# Reshaping a nanobody against a relaxase domain

The target is a relaxase/mobilization nuclease domain-containing protein from Eubacteriales, possibly just one domain of it, and the binder is a 122-residue nanobody.

Target sequence: MAVNKTINKRTNTHGAMRNCIEYVLRQDKTSELLTYVTGPYCHNEINYDLVYRTFLEEKKMWNKDTGRMYAHNIISWHKDEQITPEQAFEFGKEFAENWFSGFQTLVAVHKDKDHIHCHLVTNSVSYEDGRK

Starting nanobody: QVQLQESGGGSVQPGGSLTLSCAASGYTEDRGMAGWFRQAPGKENEGVAAISKSGGISTYADSVKGRFTISRDNAKDTVYLRMNSLKPEDTAIYYCASRQKNKETGRYTTYWGQGTQVTVSS

Predicted complex (target, then binder):
């Protein structure tokens, strides 16, 4: 059974958002081809700088660049749960579309020795109407 | 319009069990994920469990892992939360939530139940 955990940071700044996106997209933890961004994303590749800039541009377009910058959720499966990285990825995309609708969300699957982790990094400003 | 009716709440001693049910009516097109949320007195709303639209994959808050089980029966449009090994800190109003996607507009709407009280006291 997967565990969803919301990560609360004491500071939730532009730098913290960039570092979170960079961490989530580190190649040594991410299965190849198991990254996705929901919502507007106009680049041919997914890397941390492009995702970070995309999130910033959305905030600038709505003139809402204050307060909380992002949310970070991790869905984790133990190795014994018989789930593939691909299944975790599809679930993560479904989760983001259902619960974070209207907000850009970076979805990335990590596998370590004992767990598969699906990271969800969500922009704090909606691309639909600029709501926070 | 989707309507959700929760049942199964009540009072129980620590270590006890309860099963919550959430019966839905009025689904017209693509049902989405369902979930259970809770709000304890003086605390923020907390996501407890969520289940894929097919029922094949579920996720839980760390605080309830191994004790709670979410399931759904799509033939009955009902979502369940089986709660075992209940603790006083599980005391809260429990809400079910269900998403339905309108195929014509592509928009999801979230429907909420009225909430059902679960009280765990020694």
């Amino acid at each position: 059974m997967a565990v969803n955990k919301t990560i609360n940071k004491r500071t939730n700044t532009h730098g913290a958002m960039r570092n979170c996106i960079e961490y989530v997209l580190r190649q040594d933890k991410t299965s190849e081809l198991l990254t996705y961004v929901t919502g507007p994303y106009c680049h041919n590749e997914i890397n941390y700088d492009l995702v970070y800039r995309t999130f910033l541009e959305e905030k600038k377009m709505w003139n809402k660049d204050t307060g909380r910058m992002y949310a970070h959720n991790i869905i984790s499966w133990h190795k014994d749960e018989q789930i593939t990285p691909e299944q975790a990825f599809e679930f993560g995309k479904e989760f983001a579309e259902n619960w974070f609708s209207g907000f850009q969300t970076l979805v990335a699957v990590h596998k370590d020795k004992d767990h598969i982790h699906c990271h969800l990094v969500t922009n704090s400003v909606s691309y639909e109407d600029g709501r926070k | 319009q989707v309507q959700l009716q929760e049942s199964g709440g009540g009072s129980v001693q620590p270590g006890g069990s309860l099963t919550l049910s959430c019966a839905a009516s009025g689904y017209t097109e693509d049902r989405g994920m369902a979930g259970w949320f809770r709000q304890a007195p003086g605390k923020e709303n907390e996501g407890v469990a969520a289940i894929s639209k097919s029922g094949g994959i579920s996720t839980y808050a760390d605080s309830v892992k191994g004790r709670f089980t979410i399931s759904r029966d799509n033939a009955k449009d009902t979502v369940y939360l089986r709660m075992n090994s209940l603790k006083p800190e599980d005391t809260a109003i429990y809400y079910c939530a269900s998403r339905q996607k309108n195929k014509e507009t592509g928009r999801y709407t979230t429907y909420w139940g009225q909430g059902t009280q679960v009280t765990v006291s020694s």

The site centres on a helical stretch of the target that presents aromatic Phe91, Phe95 and Trp99 alongside polar Glu94, Glu97 and Asn98. It also takes in Trp77 on a strand, Ile83 and Ser101 in loops, and the N-terminus from Met1 to Asn4.

Numbering is sequential along each chain and follows no antibody scheme. Every structure and outcome here is a computational prediction, and nothing comes from an assay. Each step is compared with the parent, the best design up to that point.

## Step 1: G32P/S58T

With G32P in CDR1 and S58T in CDR2, predicted affinity falls. Neither original residue keeps a steady contact with the target, and the variant cannot be placed reliably, so contacts do not explain the loss. Proline may restrict a loop that needs glycine's flexibility, but the threonine could also be responsible. The starting design remains the parent.

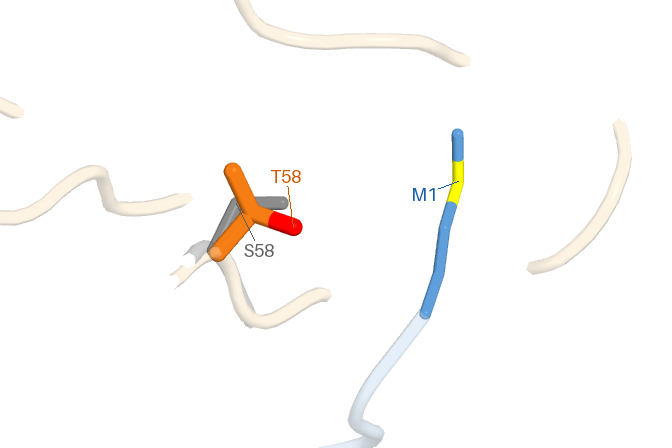
S58T laid onto the parent's pose near target Met1, with the old side chain in gray, the new one in orange and the target in blue. In every panel, a dashed line is a polar contact in that particular model; only those that persist from model to model count as bonds in the text.

## Step 2: S58A/A97K

Pairing S58A in CDR2 with A97K in CDR3 makes predicted affinity rise. Neither position had a lasting contact before. Now binder Lys97 hydrogen-bonds to the backbone of target Asn98, while binder Ala58 only grazes target Ala2 and Phe91.

The pose also shifts, bringing binder Ala50 against target Phe95 and Trp99, and binder Lys53 against target Glu94. Lysine can reach a backbone carbonyl and donate a hydrogen bond, which makes it a plausible contributor, though this step cannot separate the changes. Both are carried forward.

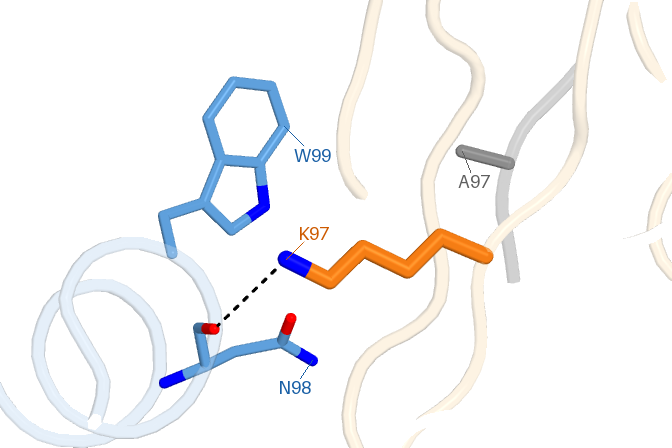
A97K beside target Asn98 and Trp99.

## Step 3: T110N

On changing CDR3 by T110N alone, predicted affinity increases sharply. The threonine had no stable contact, whereas the asparagine hydrogen-bonds to target Asn98 and to the backbone of target Glu97. Its amide extends farther than threonine's hydroxyl and can both donate and accept, which probably suits this polar part of the helix.

Elsewhere, binder Arg99 gains a salt bridge to target Glu94. Binder Lys53 stops packing on that glutamate, and binder Met33 loses its backbone hydrogen bond to target Asn98. T110N joins the parent.

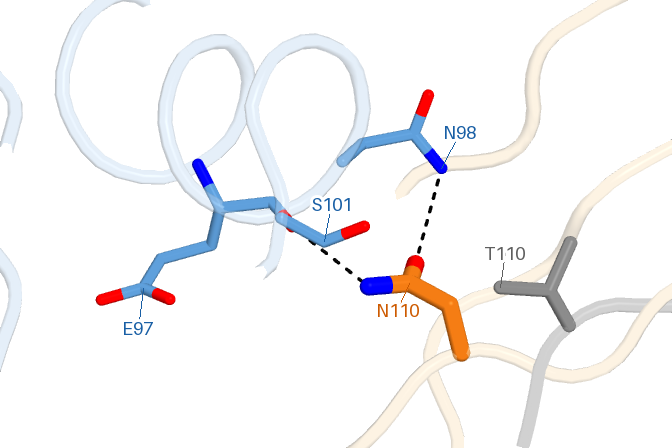
T110N with target Glu97, Asn98 and Ser101.

## Step 4: A50D/S52P

The CDR2 variant A50D/S52P is expected to be a much weaker binder. In the parent, Ala50 rests on target Phe95 and Trp99, and Ser52 on target Phe91, but the variant yields no dependable pose. Burying a carboxylate against aromatic rings is likely to be costly, and proline may distort the loop. Either could account for the loss, and neither is kept.

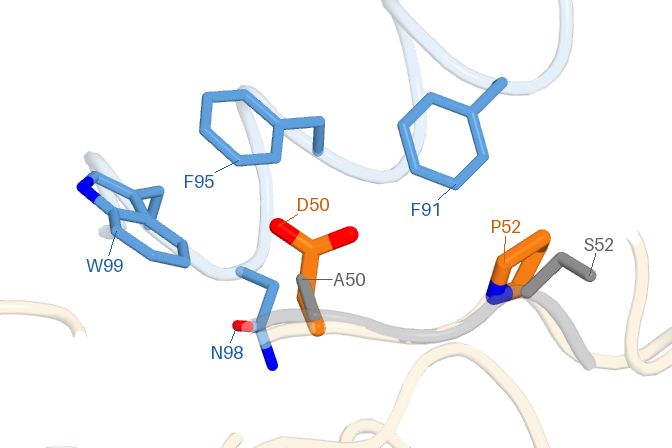
A50D/S52P laid onto the parent's pose, with target Phe91, Phe95, Asn98 and Trp99.

## Step 5: I57V/N110L

With I57V in CDR2 and N110L in CDR3, predicted affinity is far lower, and the binding mode becomes uncertain. The parent's Ile57 lies against target Trp77, Ile83 and Phe91, and valine shortens it by just one carbon. Leucine at binder position 110 is near asparagine in size but cannot make its side-chain hydrogen bonds to target Glu97 and Asn98. Given step 3, that looks the likelier cause, although it is not isolated here. The parent stays.

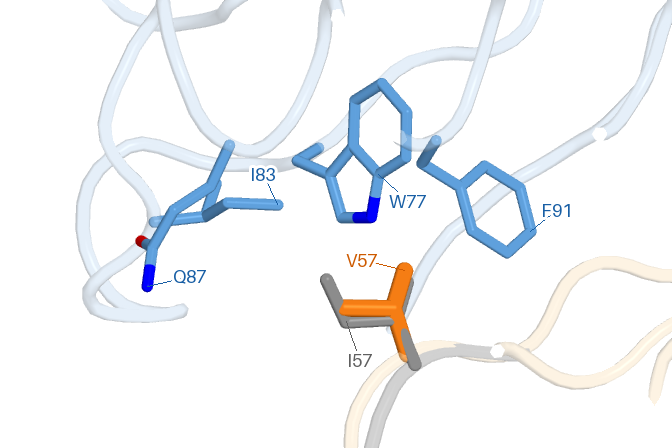
I57V among target Trp77, Ile83, Gln87 and Phe91.

## Step 6: G35W/S52P

When G35W in CDR1 accompanies S52P in CDR2, predicted affinity falls steeply. Binder Gly35 had just brushed target Asn98, and binder Ser52 had leaned on target Phe91. No convincing pose emerges for the variant. There may be no room for an indole where glycine sat, but S52P also appeared in step 4 and could underlie both losses. Both changes are dropped.

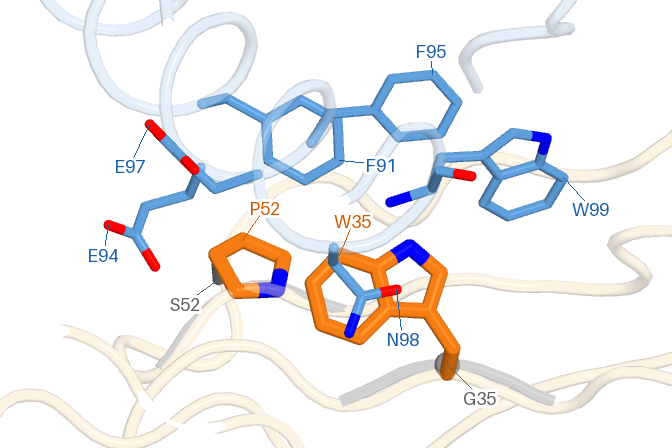
G35W/S52P laid onto the parent's pose, facing target Phe91, Glu94, Phe95, Glu97, Asn98 and Trp99.

## Step 7: G35S/R99L

The variant with G35S in CDR1 and R99L in CDR3 is expected to be a stronger binder. Its Ser35 turns glycine's glancing contact with target Asn98 into a hydrogen bond. Binder Arg99 had formed salt bridges with target Glu94 and Glu97 while packing on Glu97 and Asn98. Leucine gives up the charge pairing but lies against all of these residues.

Binder Met33 also gains a backbone hydrogen bond to target Glu94, binder Tyr108 settles on target Glu97, and binder Ala58 replaces Tyr60 as the backbone partner of target Ala2. Packing is lost between binder Ile57 and target Ile83, and between binder Thr59 and target Ile75.

Exposed salt bridges often yield little once desolvation is paid for, which may be why these can be spared. The credit cannot be divided, and both changes enter the parent.

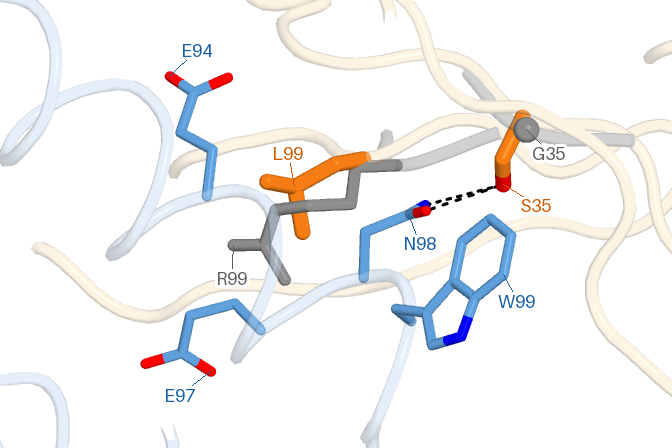
G35S/R99L against target Glu94, Glu97, Asn98 and Trp99.

## Step 8: K101R/T109S

K101R/T109S, both in CDR3, leaves predicted affinity about the same. Neither position engages the target steadily before or after, and the changes preserve a positive charge and a hydroxyl, respectively. The parent is retained.

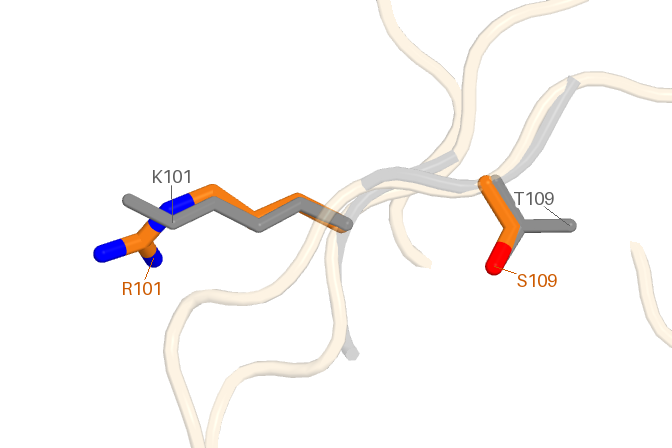
K101R/T109S, with no target residue near enough to draw.

## Step 9: K101R

With K101R by itself, predicted affinity is essentially unchanged. Arginine, like lysine, finds no regular partner on the target. This suggests that step 8 was not hiding a gain cancelled by a loss. The change is not adopted.

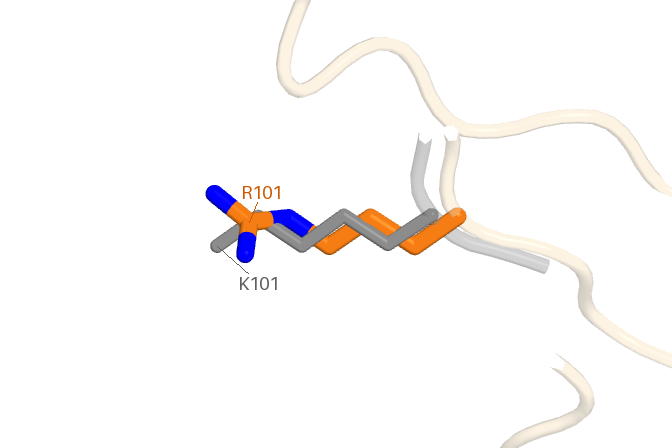
K101R, with no target residue within drawing range.

## Step 10: A34S/K101R

Combining A34S in CDR1 with K101R keeps predicted affinity level. Neither position has a persistent target contact in either design. Binder residue 34 lies between Met33 and Ser35, which both meet the target, so being next to the interface in sequence need not mean taking part in it. The parent stands.

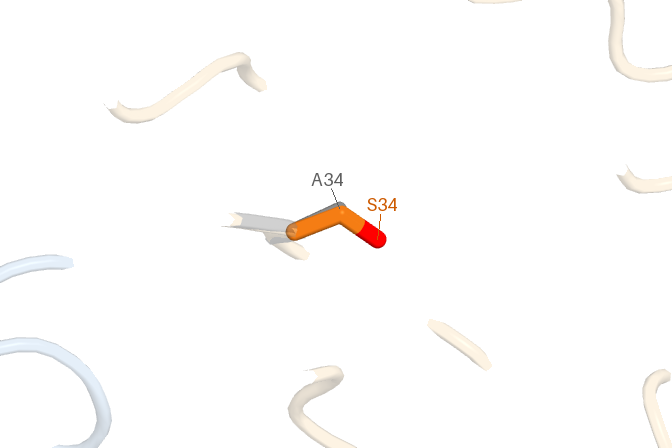
A34S, with no target residue close enough to appear.

## Step 11: I57R/K97A

For I57R in CDR2 together with K97A in CDR3, predicted affinity decreases. Binder Lys97 had packed on target Asn98 and hydrogen-bonded to its backbone and to target Ser101, whereas alanine scarcely reaches Asn98. Binder Arg57 keeps contact with target Phe91 and trades Trp77 for Ile83.

Binder Asn110 also loses its bond to the backbone of target Glu97. New hydrogen bonds from binder Ser35 to target Trp99, and from the backbone of binder Tyr60 to target Ala2 and Asn4, evidently do not compensate. A cost for removing the lysine would fit step 2, but a charge in the hydrophobic patch may hurt too. The variant is set aside.

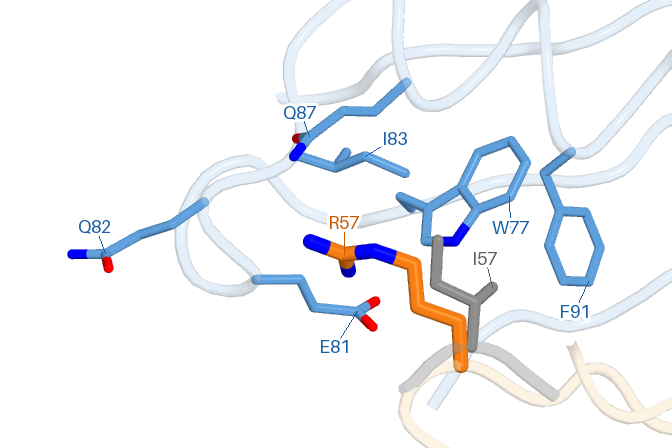
I57R near target Trp77, Glu81, Gln82, Ile83, Gln87 and Phe91.

## Step 12: S52A/L99A

S52A in CDR2 with L99A in CDR3 makes little difference to predicted affinity. Binder Ala52 sits on target Phe91 as serine did, so the hydroxyl seems dispensable. Binder Ala99 loses leucine's packing and retains only a faint contact with target Asn98.

Meanwhile, the backbone of binder Met33 switches from target Glu94 to Asn98, and binder Lys53 and Tyr60 gain backbone hydrogen bonds to target Glu94 and Ala2, respectively. Either these offset the loss or leucine's packing matters little. The parent is unchanged.

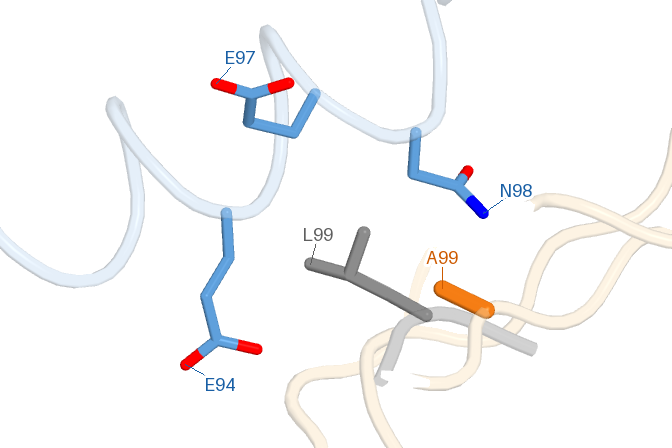
L99A opposite target Glu94, Glu97 and Asn98.

## Step 13: S35Q/S98A

With S35Q in CDR1 and S98A in CDR3, predicted affinity is much lower. Locally, binder Gln35 looks well connected: it keeps serine's hydrogen bond to target Asn98, adds another to that residue's backbone, and packs on target Asn98 and Trp99. Binder residue 98 only skims the target in either form.

However, binder Phe37 comes off target Trp99, binder Lys97 stops packing on target Asn98, and binder Ala58 loses its backbone pairing with target Ala2. In return, binder Tyr60 pairs with target Ala2 and Asn4, and binder Asp62 meets target Val3. The longer glutamine may make its contacts at its neighbours' expense, though S98A cannot be excluded. Neither change is kept.

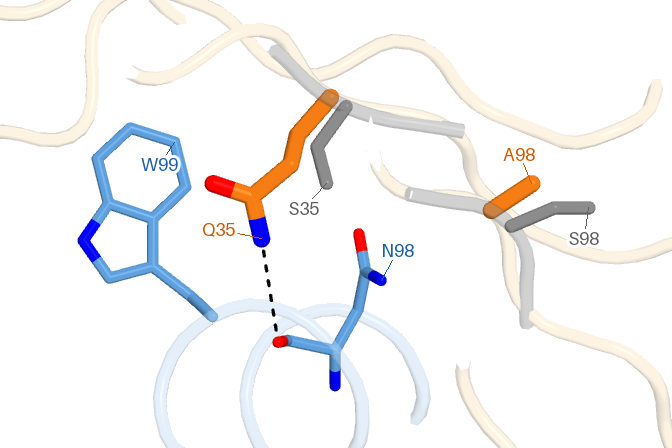
S35Q/S98A next to target Asn98 and Trp99.

## Step 14: R31K/I57L

After R31K in CDR1 and I57L in CDR2, predicted affinity holds steady. Binder position 31 has no consistent target contact with either side chain. Binder Leu57 stays on target Phe91 and exchanges Trp77 for Ile83, apparently an even trade within one hydrophobic patch. The parent carries on.

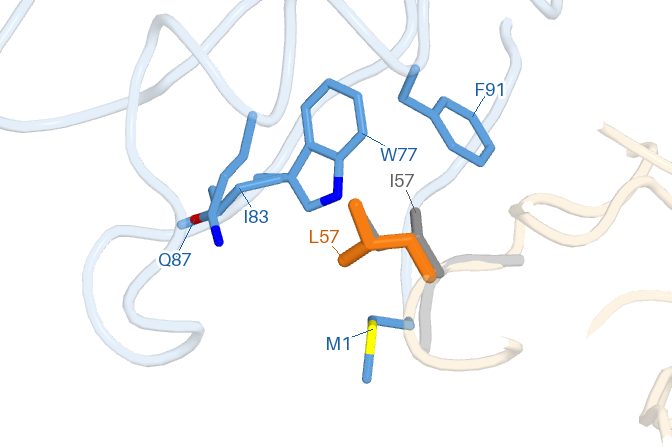
I57L with target Met1, Trp77, Ile83, Gln87 and Phe91.

## Step 15: I57L/Y108Q

I57L, now with Y108Q in CDR3, gives a predicted affinity comparable to the parent's. The leucine repeats its exchange, and binder Gln108 lies against target Glu97 as tyrosine did, suggesting that the ring is unnecessary. Target Glu94 loses its packing with binder Leu99 but gains packing and a backbone hydrogen bond from binder Lys53. The changes are not taken up.

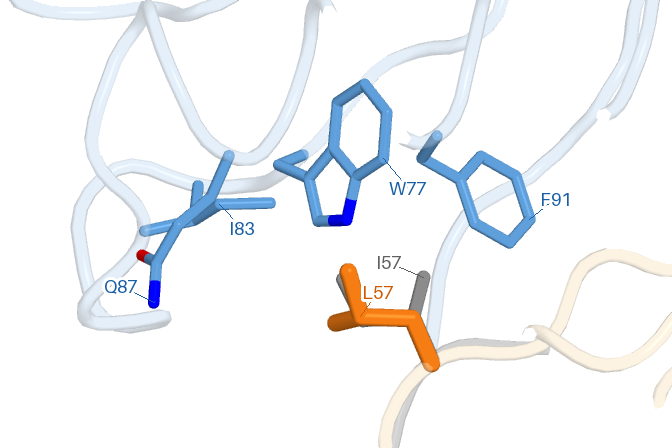
I57L beside target Trp77, Ile83, Gln87 and Phe91.

## Step 16: S35G/I57T

With S35G in CDR1 and I57T in CDR2, predicted affinity hardly moves, and the parent is kept. Threonine, branched like isoleucine, preserves the packing on target Trp77 and Phe91. Glycine gives up serine's hydrogen bond to target Asn98, while binder Lys97 swaps its packing on that residue for a further backbone hydrogen bond. Binder Tyr108 also reaches target Glu94.

Read with step 12, this suggests that neither Ser35 nor Leu99 of the binder is essential. Removing Arg99 may have been part of the benefit in step 7, but no variant tests that alone.

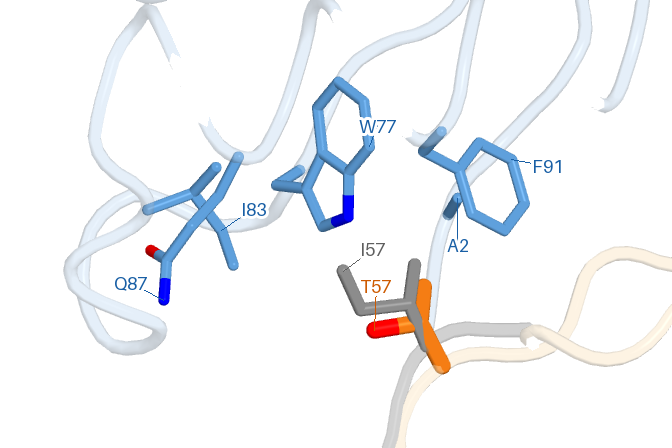
I57T among target Ala2, Trp77, Ile83, Gln87 and Phe91.

## The final design and what the target favors

The best design is the one from step 7, carrying G35S/S58A/A97K/R99L/T110N. Its predicted affinity is far higher than that of the starting nanobody, and its interface is modelled with confidence.

Final sequence: QVQLQESGGGSVQPGGSLTLSCAASGYTEDRGMASWFRQAPGKENEGVAAISKSGGIATYADSVKGRFTISRDNAKDTVYLRMNSLKPEDTAIYYCKSLQKNKETGRYTNYWGQGTQVTVSS

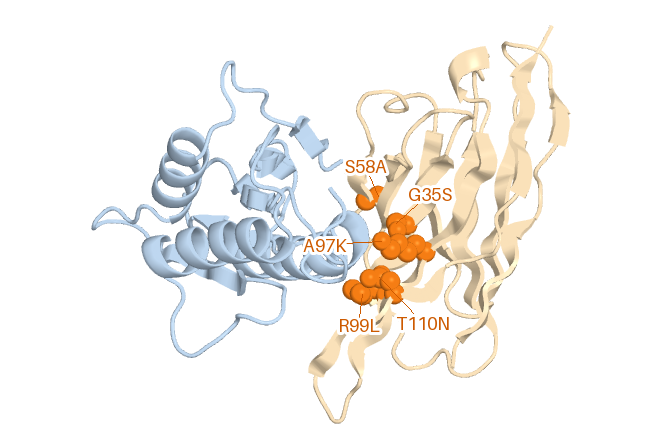
The whole final complex, with the target in pale blue, the binder in pale orange and the side chains that differ from the start as orange spheres.

Above all, the predictions favor hydrogen bonding around target Asn98. Asparagine at binder position 110 has the clearest support, since it gives a large predicted gain by itself. Lysine at binder position 97, reaching target Asn98 and Ser101, also appears favored, though only in paired changes. Binder position 35 seems to need something small, such as serine or glycine.

The target's aromatic surface is covered by binder Met33, Phe37, Ala50, Ser52, Ile57 and Thr59, while binder residues 58 to 60 and Lys65 hold the target's N-terminus. On the binder, the predictions support keeping alanine at 50, serine or alanine at 52, and an uncharged, medium-sized isoleucine, leucine or threonine at 57. Positions 99 and 108 are tolerant, and 99 needs no positive charge despite the target's nearby glutamates.

The predictions argue against bulk at binder position 35, aspartate at 50, proline at 32 or 52, arginine at 57, and loss of the polar groups at 97 and 110, although each warning rests on paired changes. A new contact is best judged together with what it costs the rest of the interface.